A nanobody against a DUF3788 domain-containing protein

A surface that mixes charged, polar and greasy groups is awkward to recognize, because each polar group that a binder covers gives up water and needs something in return. The site on this DUF3788 domain-containing protein from Bacteroidota posed that problem, with carboxylates, lysines and amides lying among hydrophobic side chains on helices and a short loop. Nothing here was measured; structures and binding effects alike were computational predictions.

The target sequence was: MDDLSIFPDKAKKPTENNLASKLGKTHDLWKKINSLVLEKYPEGAEEWFYSGKKYGWNYRIKDKKRAIIYFSPRDNFFKAGFIFGNRALKDIMESTISDTIKEELRRAPKYGEGTGLRLDIINDGIIPDIEQLINFKLKY

The starting nanobody was: QLQLVESGGGLVQAGGSMRLSCAASRNITNAVVGWHRQAPGKQRELVAKIRKEFINYADSVKGRFTISRDNTKNTVYLQMNSLKVEDTAVYYCAAHDFDTVKTYWGQGTQVTVSS

Predicted starting complex, target first:
């Protein structure tokens, strides 16, 4: 199930030890990405949230208006999620963001809250893109 | 404002080597710097980028091209080895400055690889 968290049980909110065990070596990337957000926005509110049986337990960092980034844990990797408004999208398309990410955003459906992006975080190769995306998200 | 000026392009035979330089008008330590290229009639594509210790290359240039930076000179380099005719393009330097949250582009330098 591509949408279901590795933590599916409402009664079992994840702990840091649970997360580390399931993410394996990618747990360092989760911590790195978390720190990239908080370096730019130290007052970010971090939380686990349960989104029903279809999605399970997921994680986000929020400001007062919206989630800055979503984290969706999987088996030995995780997904990073963003929702971008039109101004951020324009900046992304004119930036040094990887071409595969730009193509995904071009194909993505637009919703009232913006355009969604979910990226698989398997290794550190995506970190420069993630840092840029955080930067663009926080700009608007 | 940040200005980027590319240099080092020109004509080279297939199998040869060439080094491009991108000089920045101010400090770019807190930036992602990349090289993009655009062949005639094609879309601009990312070739390589560098952010601190993180480096990415397009699959088509892996093992042949090396990106590096010299922060004391505010300069980023692209060493291109084992050049192929399909590497012929205008090469652009670009920087995403994390402080201004803006992307800046150079004017480009032509690289032509002859068979």
């Amino acid at each position: 199930m591509d949408d279901l968290s590795i933590f599916p049980d409402k009664a079992k909110k994840p702990t840091e030890n649970n997360l580390a065990s399931k993410l394996g070596k990618t747990h360092d990337l989760w911590k790195k990405i978390n720190s990239l957000v908080l370096e730019k926005y130290p007052e970010g509110a971090e939380e686990w949230f349960y989104s029903g049986k279809k999605y399970g337990w997921n994680y986000r960092i929020k400001d007062k208006k919206r989630a800055i980034i979503y984290f969706s844990p999987r088996d030995n990797f995780f997904k990073a999620g963003f929702i971008f408004g039109n101004r951020a999208l324009k900046d992304i398309m004119e930036s040094t963001i990887s071409d595969t990410i730009k193509e995904e955003l071009r194909r993505a459906p637009k919703y009232g809250e913006g355009t969604g992006l979910r990226l698989d975080i398997i290794n550190d190769g995506i970190i420069p893109d993630i840092e840029q995306l955080i930067n663009f998200k926080l700009k608007y | 404002q940040l200005q980027l000026v590319e240099s080092g392009g020109g004509l080279v035979q297939a199998g040869g080597s060439m080094r491009l330089s991108c000089a920045a008008s101010r400090n770019i330590t807190n930036a992602v710097v990349g090289w993009h290229r655009q062949a005639p009639g094609k879309q601009r594509e990312l070739v390589a980028k560098i952010r601190k210790e993180f480096i990415n290359y397009a699959d088509s240039v892996k093992g042949r091209f090396t990106i590096s930076r010299d922060n004391t000179k505010n300069t980023v380099y692209l060493q291109m080895n084992s050049l192929k005719v399909e590497d012929t393009a205008v090469y652009y330097c670009a920087a995403h400055d994390f402080d201004t949250v803006k992307t800046y582009w150079g004017q480009g330098t032509q690289v032509t690889v002859s068979s």

Residues were numbered sequentially along each chain, not by an antibody scheme. At the start, the binder's CDR2 lay against the target helix around P128, its CDR3 covered target Q132, N135 and F136, and its framework met the target from E94 to D99. Each mutant was made from the working design, the best up to that point, and compared with it.

With F54Y, the binder was predicted to bind the target better. The CDR2 phenylalanine had rested against target D124, I127 and P128, and tyrosine kept those partners while also reaching target K32. Its hydroxyl may have suited this partly charged spot, although no new hydrogen bond appeared. The change was carried forward.

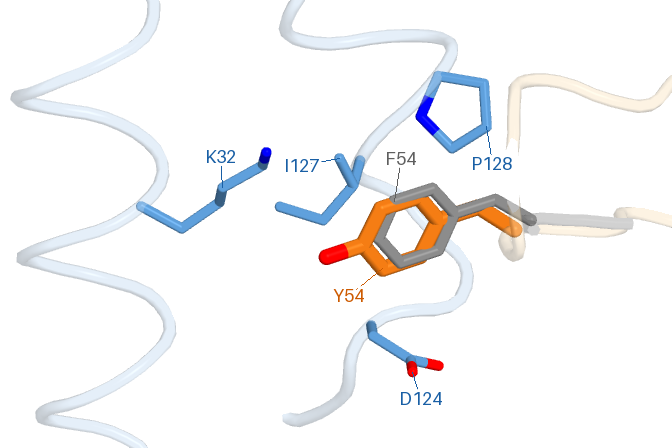
F54Y is shown with target K32, D124, I127 and P128, the old side chain in gray, the new one in orange and target residues in blue. The close-ups each come from a single predicted structure, whose polar contacts are dashed; the text follows the consensus of the predictions, so the two can differ.

K49H was predicted to leave binding about unchanged. In CDR2, the lysine had formed a salt bridge with target D129 and hydrogen bonds to target Q132 and the T96 backbone. Histidine kept only the backbone bond but leaned on target P128, while binder N56 switched its hydrogen bond from target G125 to S98. Gains and losses apparently balanced, and lysine stayed.

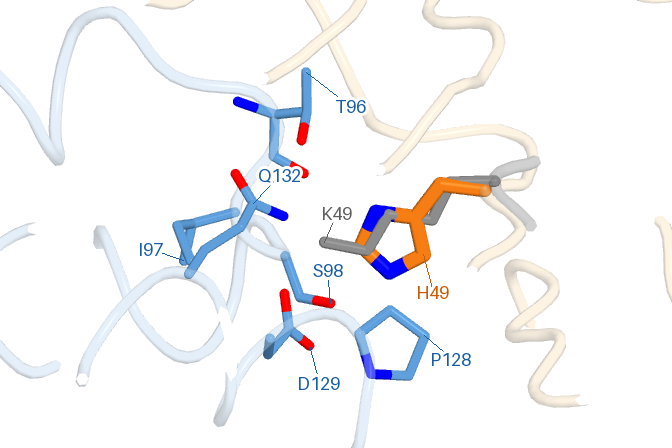
K49H is shown with target T96, I97, S98, P128, D129 and Q132.

I55Y+F98L made the modelled binder stickier toward the target. In CDR2, isoleucine had lacked a steady partner, and tyrosine only grazed target G125. In CDR3, leucine stayed against target E131 and N135, let go of Q132 and added a backbone hydrogen bond to K40. Binder H96 gained a hydrogen bond to target Q132, though binder V101 lost one to target K139. Neither change could be credited alone, and both entered the working design.

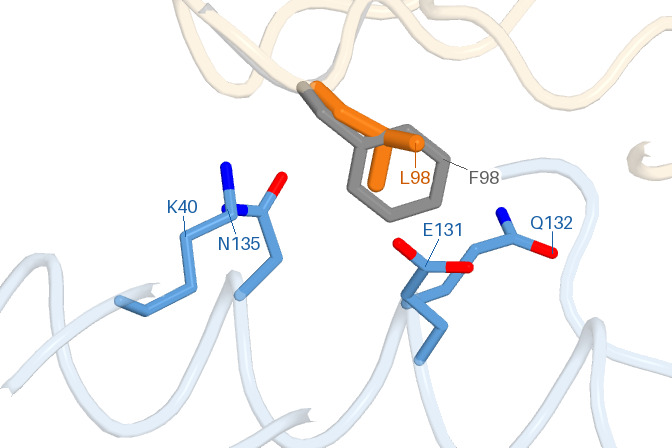
F98L is shown with target K40, E131, Q132 and N135.

When V32L+L98Y+D99G was made, the binder was expected to bind worse. The CDR1 leucine reached beyond target Q132 to T96 and P128, but the CDR3 tyrosine lacked the backbone bond to target N135, and glycine removed a carboxylate near target K40. Binder K49 also lost its bond to target Q132. The extra bulk may have unsettled the polar contacts, and the mutant was set aside.

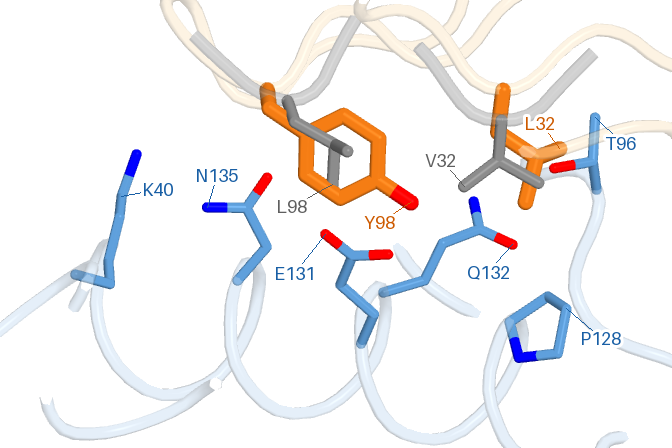
V32L and L98Y are shown with target K40, T96, P128, E131, Q132 and N135.

Against the working design, H96A+L98V was predicted to give a far poorer binder. The CDR3 histidine had hydrogen-bonded to target Q132 and N135 and lain against F136, whereas alanine merely brushed target T96 and Q132. Valine at 98 retained only the backbone bond to target N135. Shortening both side chains probably left this face of the helix poorly covered.

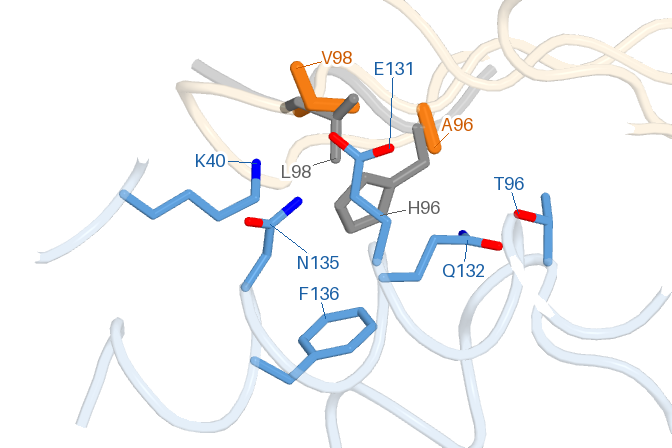
H96A and L98V are shown with target K40, T96, E131, Q132, N135 and F136.

A94D+H96T+V101F rendered the binder far less sticky in the prediction. This CDR3 mutant could not be placed reliably on the target, so no new contacts could explain the result. A carboxylate replacing a small side chain near target T96, the loss of the histidine ring and added bulk at 101 were all possible causes.

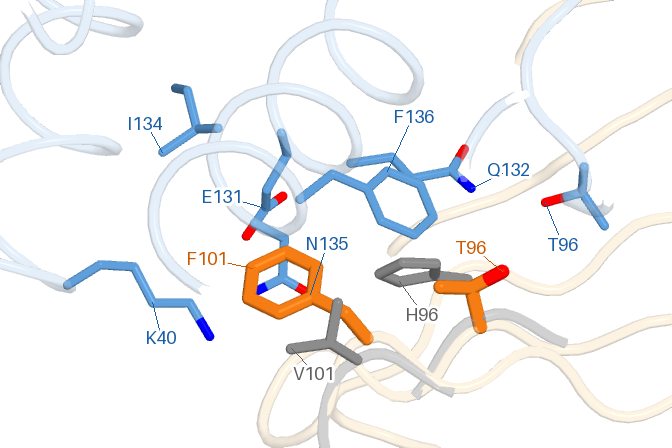
H96T and V101F, laid onto the earlier design's pose, are shown with target T96, Q132, N135 and F136.

With Y55R+L98Y, predicted binding was far worse. Arginine found no steady partner, while tyrosine preserved the backbone bonds to target K40 and N135 and added contact with Q132. Elsewhere, binder H36, L46 and R51 lost their packing against target T96, S98 and E131, respectively, although binder V101 and W105 gained hydrogen bonds. These mixed shifts did not readily account for so large a decline.

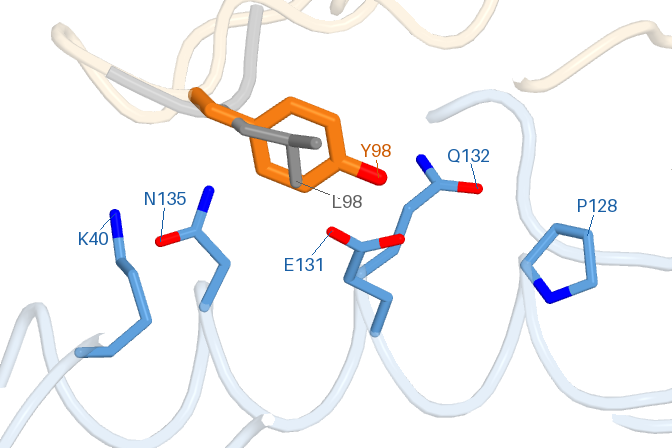
L98Y is shown with target K40, P128, E131, Q132 and N135.

H96F+L98F was predicted to leave the binder about as good as before. Phenylalanine at 96 could not make the histidine's hydrogen bonds, yet it covered target Q132, N135 and F136. The ring at 98 stayed against target E131 and N135, with the backbone still bonded to K40. This suggested that aromatic packing at 96 could stand in for hydrogen bonding. Neither change was kept.

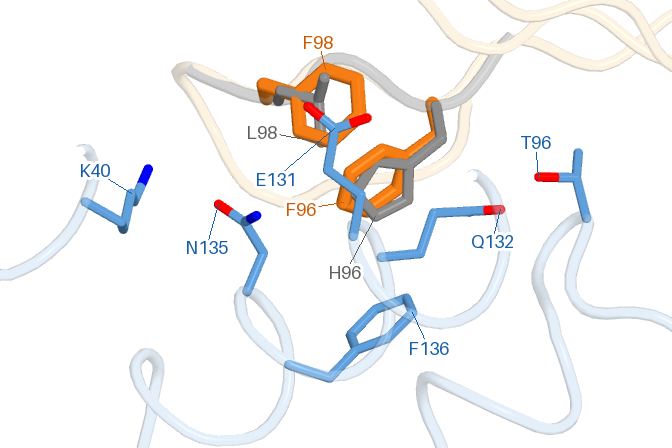
H96F and L98F are shown with target K40, T96, E131, Q132, N135 and F136.

The reversal Y54F made the modelled binder no more or less sticky. This time phenylalanine reached the same target residues as tyrosine, including K32. The earlier advantage of the hydroxyl thus seemed to depend on the surrounding sequence, with the ring supplying most of the contact. Tyrosine remained.

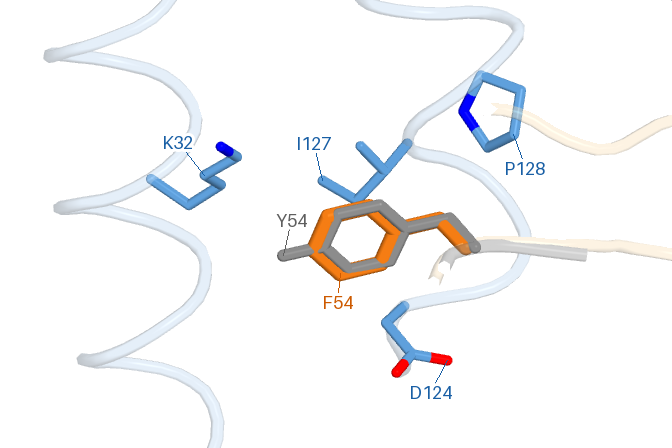
Y54F is shown with target K32, D124, I127 and P128.

When N56Y+L98N was made, the binder was predicted to bind far worse. The CDR2 asparagine had hydrogen-bonded to target S98, D129 and the G125 backbone, while tyrosine simply rested on S98. At 98, asparagine bonded to target E131 and N135, but the backbone bond to K40 disappeared. The broken network at 56 and the cost of stripping water from an amide at 98 could both have contributed.

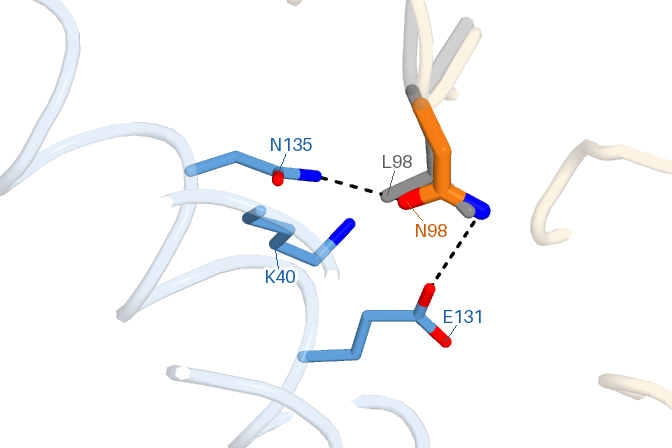
L98N is shown with target K40, E131 and N135.

Y54H+N56Q left the computed affinity about where it was. Histidine kept a ring against target K32, I127 and P128, though not D124. Glutamine lay against target G125 and P128 and still hydrogen-bonded to D129. Conserving a ring and an amide probably explained the tolerance, and the working design stood.

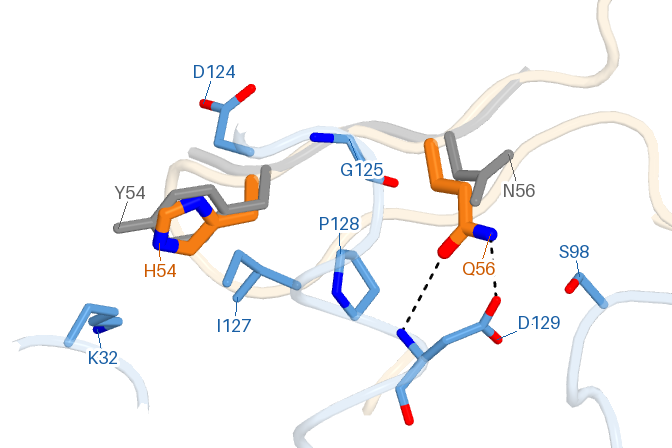
Y54H and N56Q are shown with target K32, S98, D124, G125, I127, P128 and D129.

K49H, repeated in the newer working design, rendered the binder neither more nor less sticky in the model. Histidine again kept the bond to the target T96 backbone and touched P128, while giving up D129 and Q132. The salt bridge thus appeared dispensable, perhaps because pairing the charges barely repaid the cost of desolvating them. The change was not adopted.

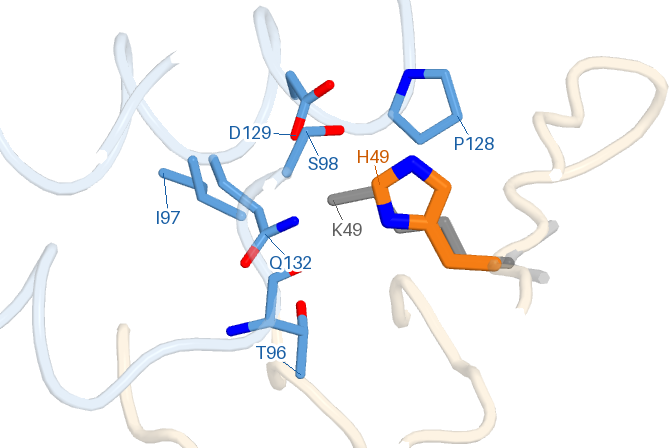
K49H is shown with target T96, I97, S98, P128, D129 and Q132.

With H96T+V101F, the binder was expected to bind far worse. Threonine held a hydrogen bond to target Q132 but did not reach N135 or F136. Phenylalanine at 101, despite its size, also lost the valine's contact with target F136, and the backbone of binder L98 released target K40 and N135. CDR3 seemed to sit less snugly, though the two changes could not be separated.

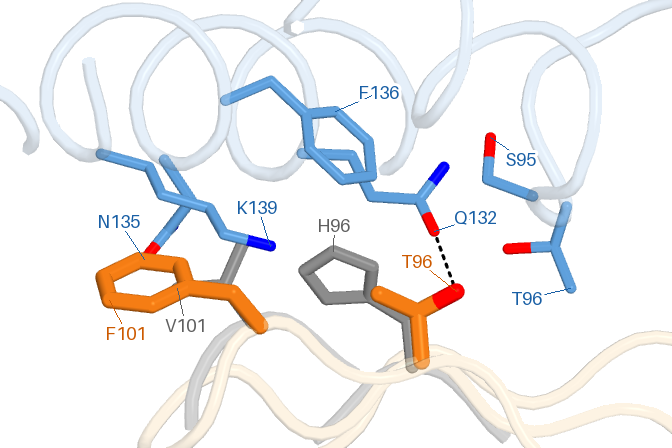
H96T and V101F are shown with target S95, T96, Q132, N135, F136 and K139.

Against the working design, K49H+R51F+L98F was predicted to give a better binder. In CDR2, arginine 51 had touched target P128 and formed a salt bridge with E131. Phenylalanine gave up the charge pair but kept both neighbors and extended to target L36 and I127. Histidine 49 behaved as before, phenylalanine 98 lay against target K40 alone, and binder V32 gained contact with target T96, P128 and E131. Burying the hydrophobic patch beside binder position 51 was a plausible source of the gain, but no mutant isolated it. All three changes were kept.

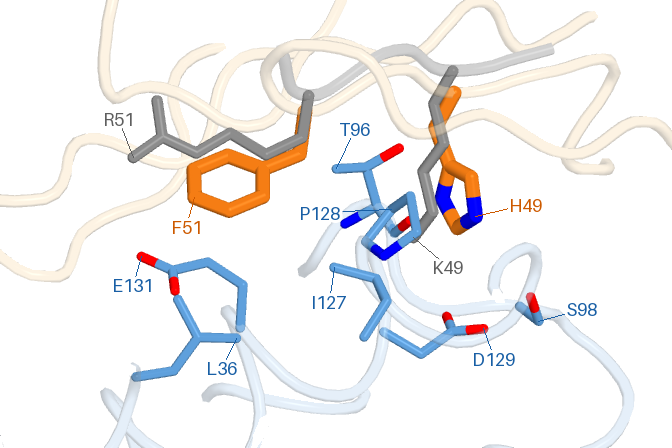
K49H and R51F are shown with target L36, T96, S98, I127, P128, D129 and E131.

G34R+Y54F+N56Q made the modelled binder far less sticky, and no dependable arrangement of the complex emerged. The CDR1 glycine had lain just within reach of target T96, where a long, charged arginine may not have fitted. The other two changes had been tolerated in earlier backgrounds, which cast suspicion on G34R without proving the case.

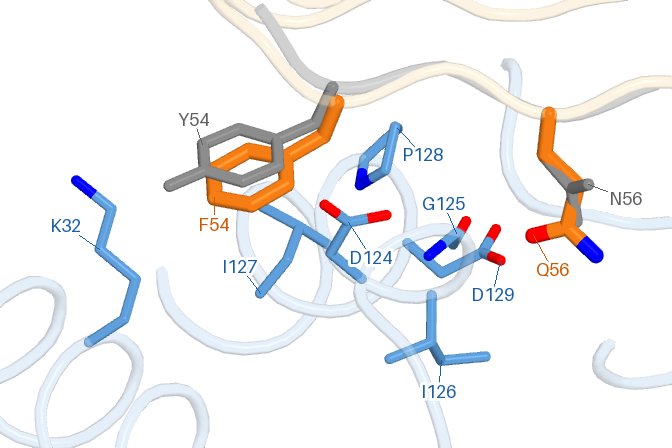
Y54F and N56Q, laid onto the earlier design's pose, are shown with target K32, D124, G125, I127, P128 and D129.

The best design of the series therefore carried K49H+R51F+F54Y+I55Y, with position 98 back at its original phenylalanine. It was predicted to bind far better than the start, and its interface was modelled with confidence.

Its sequence was: QLQLVESGGGLVQAGGSMRLSCAASRNITNAVVGWHRQAPGKQRELVAHIFKEYYNYADSVKGRFTISRDNTKNTVYLQMNSLKVEDTAVYYCAAHDFDTVKTYWGQGTQVTVSS

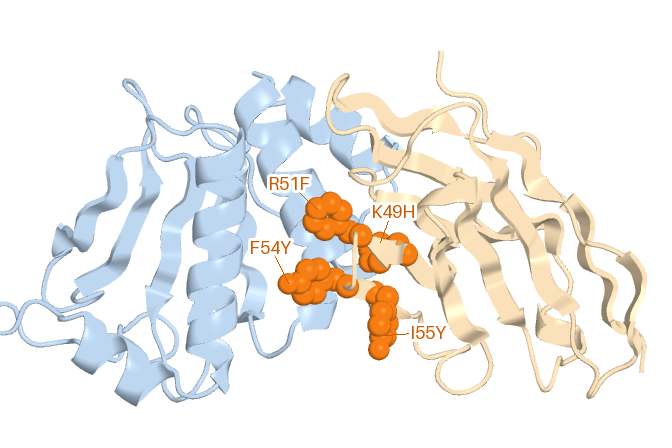
The final complex is shown with the target in pale blue, the binder in pale orange and the side chains that differ from the start as orange spheres.

Overall, the predictions favored a binder that laid CDR2 rings, F51 and Y54, over target I127 and P128 and their neighbors. Position 54 accepted several aromatic side chains, 56 was best left an amide, and 49 could be lysine or histidine, either of which bonded to the target T96 backbone. Salt bridges to target D129 and E131 were not required. In CDR3, the favored arrangement was a ring at 96 against target Q132, N135 and F136, valine at 101 beside target F136, and leucine or phenylalanine at 98. Binder V32 and the framework residues H36, L46 and W105 completed the interface.

The predictions disfavored mutants that shortened binder position 96, enlarged 101, put tyrosine at 56, placed tyrosine, valine or asparagine at 98, or introduced charge at 34, 55 or 94. Each of these came with other changes, so the warnings applied most firmly to the combinations tried.